Scientist: Which surface of the target does this nanobody cover?

Colleague: Mostly an acidic helical face, along with a neighboring strand and part of another helix. The target is a type II toxin-antitoxin system RelE/ParE family toxin from Actinomycetes. All structures and binding outcomes here are computer predictions, not measurements.

Scientist: The target sequence is: MTLNVRYHPEALAELRAGVAWYEDRGAGLGDRFEGAVDEVIDTVLEWPELGAIWPGWDSIPVVRSRRVAGFPYRLVYLVQPAELVVLALAHDKRLPGYWRERAGA

The starting nanobody, numbered sequentially rather than by an antibody scheme, is: QVQLVESGGGVVQPGRSLRLSCAASGFTISRKSVGWYRQAPGKQRELVASIKRYTGRINYADSVKGRFTISRDNSKNTMYLQMNSLKPEDTAVYYCATRTYKSRSGTYDIHWGQGTQVTVSS

Each mutant is compared with the parent, the best design so far. What does S103→Y in the binder's CDR3 do?

Colleague: It is strongly disfavored by the calculation. Serine hydrogen-bonds to target E39 through both backbone and side chain. A bulky ring may not fit that arrangement, but the mutant cannot be placed reliably.

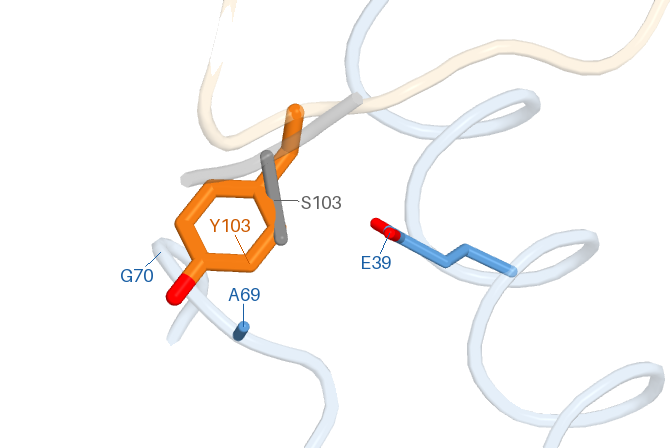
S103→Y near target E39 and A69, with the old side chain gray, the new one orange and target residues blue. Throughout, dashed lines are the polar contacts of just the one model drawn; the text follows the consensus of the predictions, so the two can differ.

Scientist: What about T55→M in CDR2 with R99→H in CDR3?

Colleague: That mutant is predicted to bind much more weakly. In the parent, T55 rests against target Y7 and L12, and R99 forms a salt bridge with target D31. Methionine is longer and histidine mostly neutral, so either could be responsible; the new contacts are uncertain.

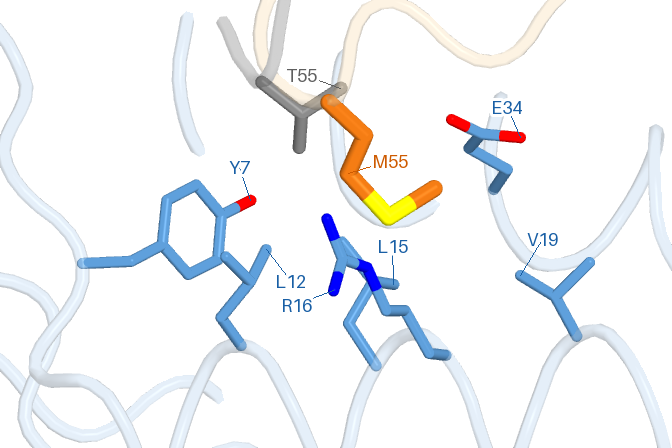
T55→M beside target Y7, L12 and E34.

Scientist: And T55→S alone?

Colleague: It is favored by the calculation and becomes the parent. Serine gives up target L12, keeps Y7 and gains a hydrogen bond to E34, while binder R57 also settles against E34. Dropping the methyl group may let the hydroxyl reach the carboxylate.

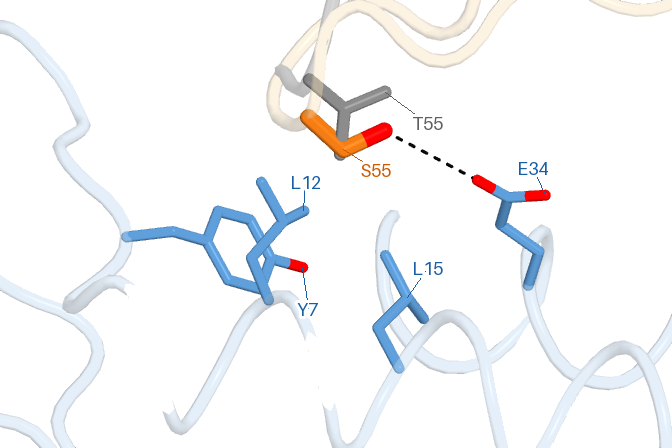
T55→S with target Y7, L12 and E34.

Scientist: How does Y54→F in CDR2 fare with R99→K?

Colleague: The pair is predicted to bind more weakly. Phenylalanine still lies against target V5, D38, I41, D42 and L45, but lacks the hydroxyl that bonded to D42. Lysine keeps the salt bridge to target D31. The missing hydrogen bond is a plausible cause, though neither edit is isolated.

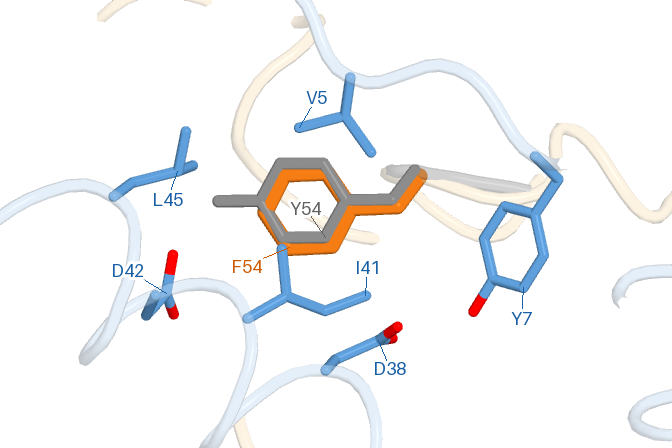
Y54→F among target V5, D38, I41, D42 and L45.

Scientist: What happens with Y54→L plus Y101→T in CDR3?

Colleague: The calculation strongly disfavors it. Binder Y101 normally lies along target R32, G35 and A36, where the small glycine and alanine leave room for a ring. Replacing both tyrosines probably sacrifices broad contact, although no dependable structure emerges.

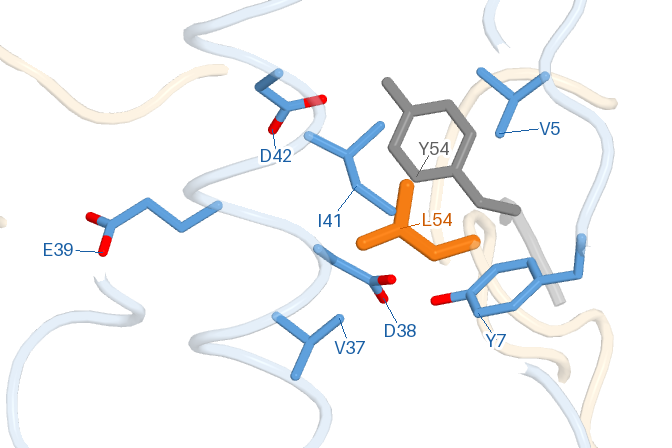
Y54→L laid onto the parent's pose, near target V5, D38, I41 and D42.

Scientist: And Y108→I, farther along CDR3?

Colleague: Predicted binding is much weaker. The tyrosine hydrogen-bonds to target D31, whereas isoleucine makes no lasting contact. Binder R31 gains contact with target L45, but that does not compensate. Tyrosine's reach and polar tip both seem useful here.

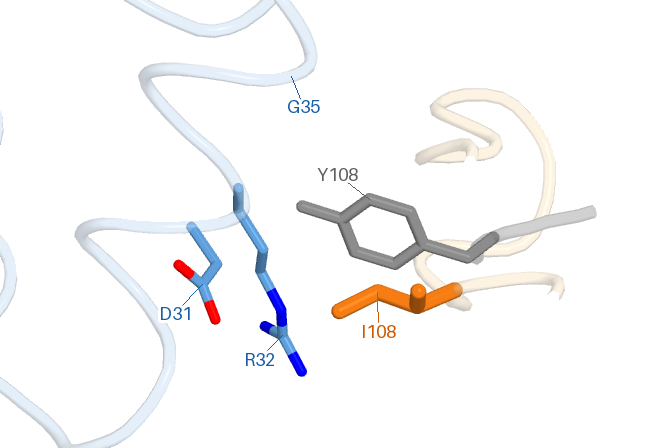
Y108→I near target D31, R32 and G35.

Scientist: Suppose R57→H in CDR2 comes with S103→H?

Colleague: That is heavily disfavored by the calculation. Position 57 loses contact with target R16 and trades its salt bridge to E34 for a hydrogen bond. Binder H103 retains the bonds to target E39 and adds contact with E39 and A69. The lost charge is therefore a suspect, but bulk at 103 could also contribute.

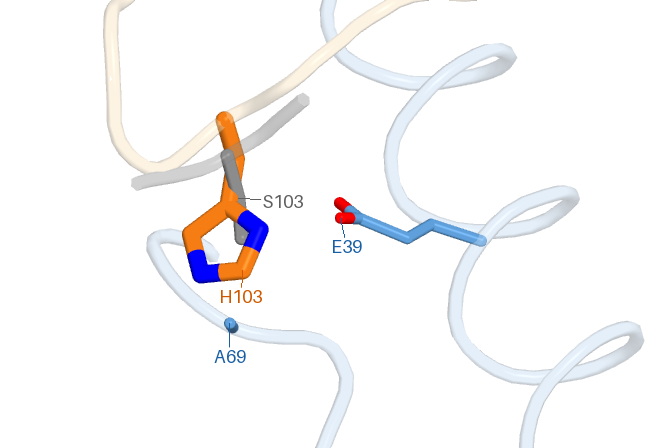
S103→H beside target E39 and A69.

Scientist: What of Y101→L with Y108→R?

Colleague: This mutant is predicted to bind far more weakly. It removes the ring lying along the target helix and the hydroxyl bonding to target D31. Arginine might seem suited to an aspartate, but there is no trustworthy placement to show such a pairing.

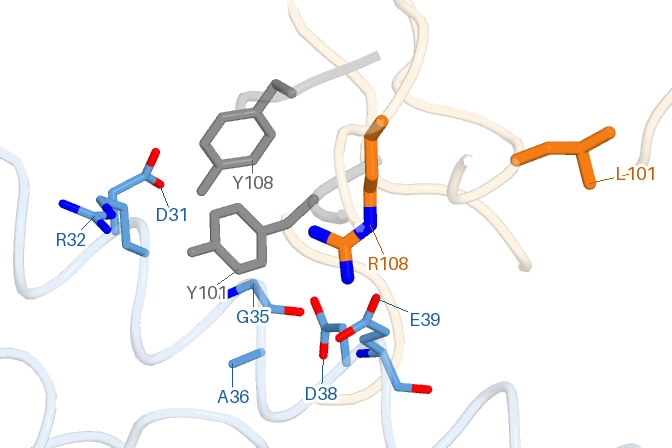
Y101→L and Y108→R laid onto the parent's pose, near target D31, R32, G35 and A36.

Scientist: How about Y54→H by itself?

Colleague: It is strongly disfavored by the calculation, and its binding geometry is unresolved. A smaller, more polar ring probably cannot both cover target V5, I41 and L45 and reach D42 as tyrosine does.

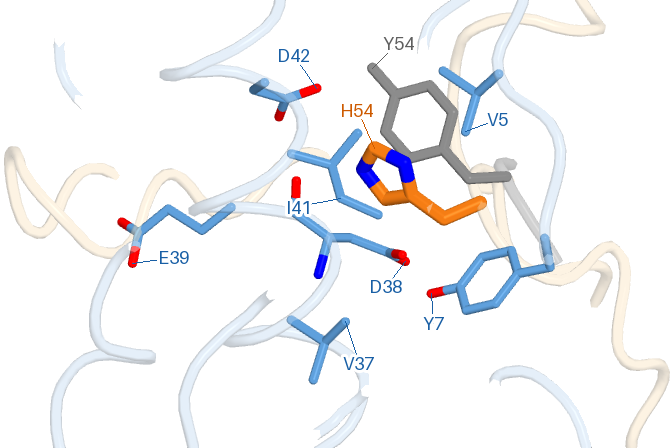
Y54→H overlaid on the parent's pose, with target V5, D38, I41 and D42.

Scientist: And S103→R together with Y108→R?

Colleague: Binding is predicted to be much weaker. Binder R103 only grazes target E39, losing serine's hydrogen bonds, and R108 finds no stable partner in place of target D31. Binder R99 also loses its salt bridge to D31, and Y101 loses contact with target R32 and G35. Positive charge apparently needs suitable geometry, even on an acidic surface.

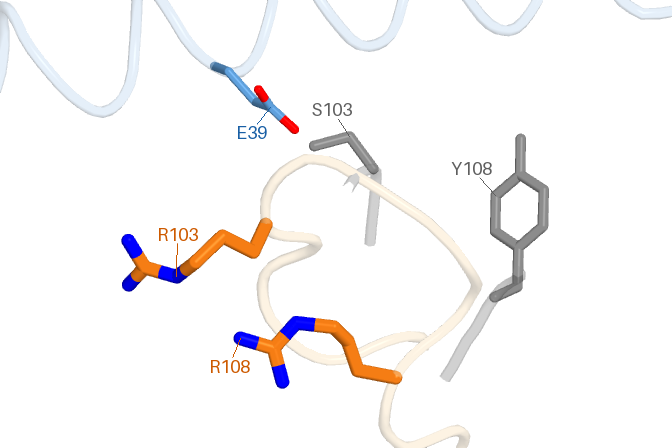
S103→R and Y108→R with target E39, the parent laid onto the mutant's pose.

Scientist: What does S55→R do?

Colleague: The calculation disfavors it by a wide margin. Serine sits against target Y7 and bonds to E34, while arginine's contacts cannot be assigned with confidence. Together with the methionine mutant and serine's advantage over threonine, this suggests limited room.

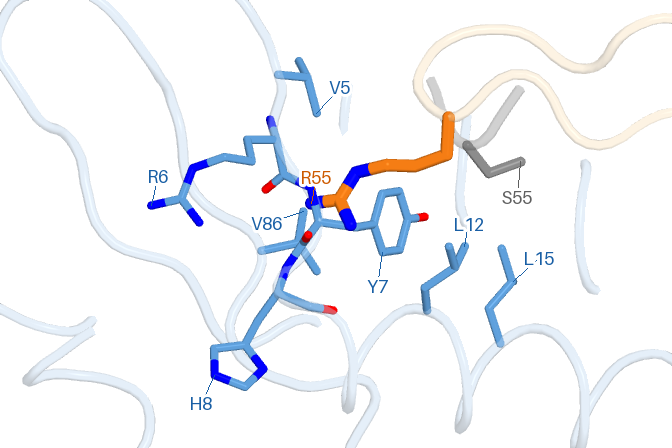
S55→R laid onto the parent's pose, near target Y7, L12 and L15.

Scientist: And R31→I in the binder's CDR1?

Colleague: Predicted binding is essentially unchanged, so the parent stays. The arginine hydrogen-bonds to the backbone of target L3, and isoleucine holds no persistent contact. That bond appears dispensable.

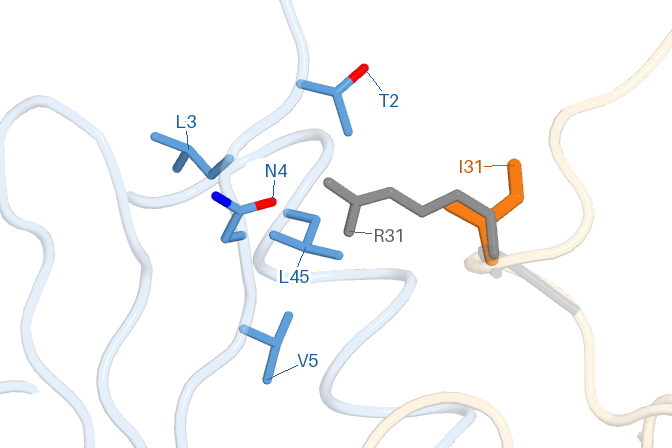
R31→I near target T2, L3 and L45.

Scientist: What about K52→F in CDR2 with K102→R in CDR3?

Colleague: The mutant is predicted to bind more tightly, and both edits enter the parent. Phenylalanine gives up lysine's salt bridge to target D31 and lies against D31 and E34, while binder R57 loses its close packing with E34. Position 102 only brushes target E39, before and after. The ring may cover the helix better, but neither edit can take the credit alone.

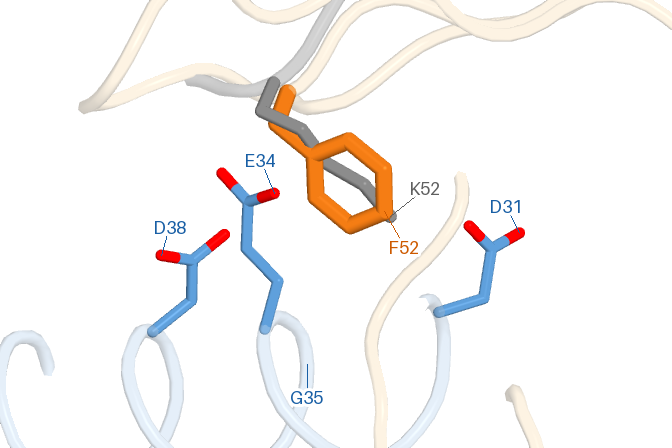
K52→F beside target D31, E34 and G35.

Scientist: How does Y54→N with Y101→R compare?

Colleague: It is greatly disfavored by the calculation, and the binder sits differently. Its N54 leaves the tyrosine's patch for target G35 and a backbone hydrogen bond with E39. Binder R101 moves to target Y7 and L15, forming salt bridges with E34 and D38. These new pairings apparently cannot replace the aromatic contacts.

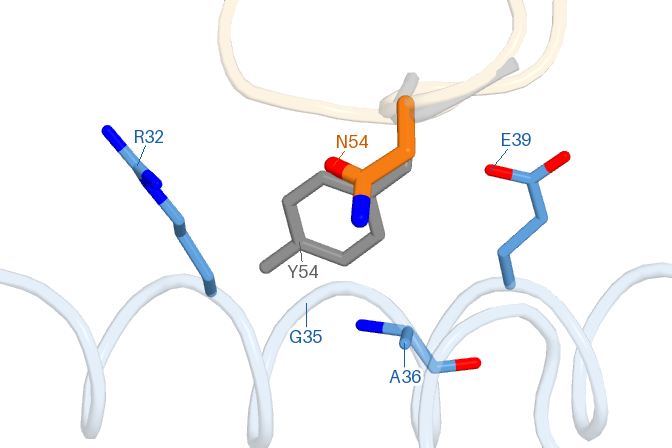
Y54→N near target G35 and E39, the parent laid onto the mutant's pose.

Scientist: And F52→K with Y54→I?

Colleague: That pair is predicted to bind much more weakly. Lysine restores its salt bridge to target D31, but binder R99 loses its own, and Y108 no longer rests against D31. Isoleucine keeps target D38 and I41 and reaches Y7 and L15, giving up V5, L45 and D42. New backbone hydrogen bonds, from binder R53 to target D38 and binder S55 to target E34, do not compensate. Losing tyrosine probably matters, as with the other edits at 54.

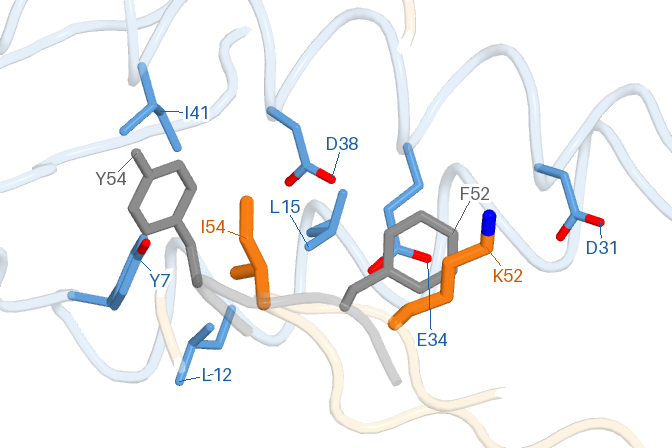
Y54→I and F52→K among target Y7, L15, D31, E34, D38 and I41.

Scientist: What does R57→Q do?

Colleague: It is strongly disfavored by the calculation. In this parent, the arginine touches target V19 and forms salt bridges with D31 and E34. The mutant's placement is uncertain, but neutral glutamine cannot form salt bridges. As with histidine here, lost charge is a likely explanation.

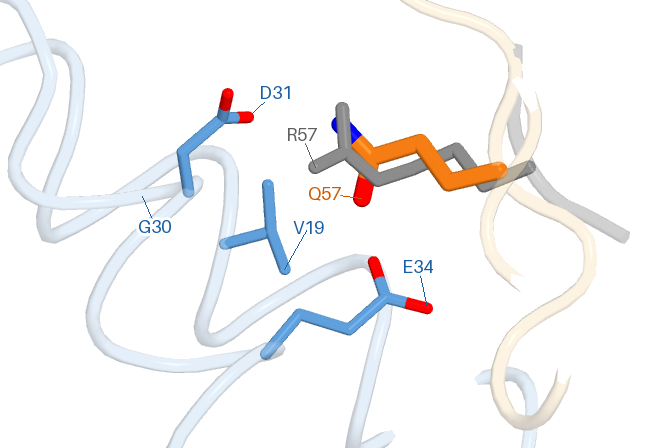
R57→Q laid onto the parent's pose, near target V19, D31 and E34.

Scientist: Which design comes out best overall?

Colleague: The one carrying T55→S, K52→F and K102→R. It is predicted to bind much more tightly than the start, with a confidently modelled interface. Its sequence is: QVQLVESGGGVVQPGRSLRLSCAASGFTISRKSVGWYRQAPGKQRELVASIFRYSGRINYADSVKGRFTISRDNSKNTMYLQMNSLKPEDTAVYYCATRTYRSRSGTYDIHWGQGTQVTVSS

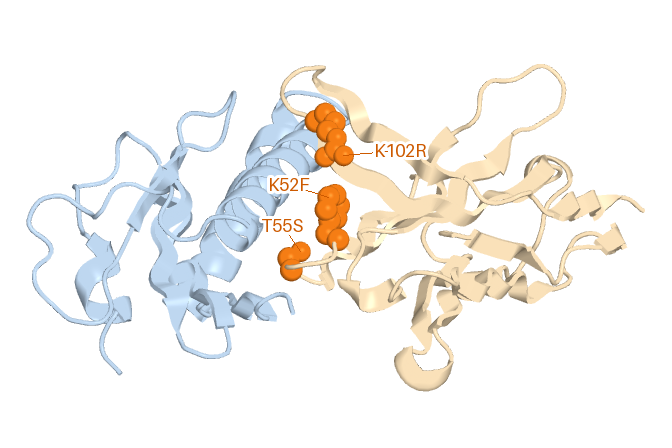
The final complex, target pale blue and binder pale orange, with side chains that differ from the start as orange spheres.

Scientist: So what does this target want from a binder?

Colleague: The predictions favor aromatic rings along its acidic helix, with well-placed charges and hydrogen bonds around them. In the binder's CDR2, that means tyrosine at 54 to cover target V5, I41 and L45 and bond to D42, a small serine at 55 for E34, and arginine at 57 for D31 and E34. Phenylalanine at 52 is favored in company with R102. Binder R53 pairs with target D42, though no edit probes it.

In CDR3, the favored design keeps R99 and Y108 at target D31, Y101 over target G35 and A36, and S103 at target E39. The evidence for 99 and 101 comes only from paired edits. The predictions argue against replacing these tyrosines, putting bulky side chains at 55 or 103, neutralizing 57, or adding arginines merely because the surface is acidic.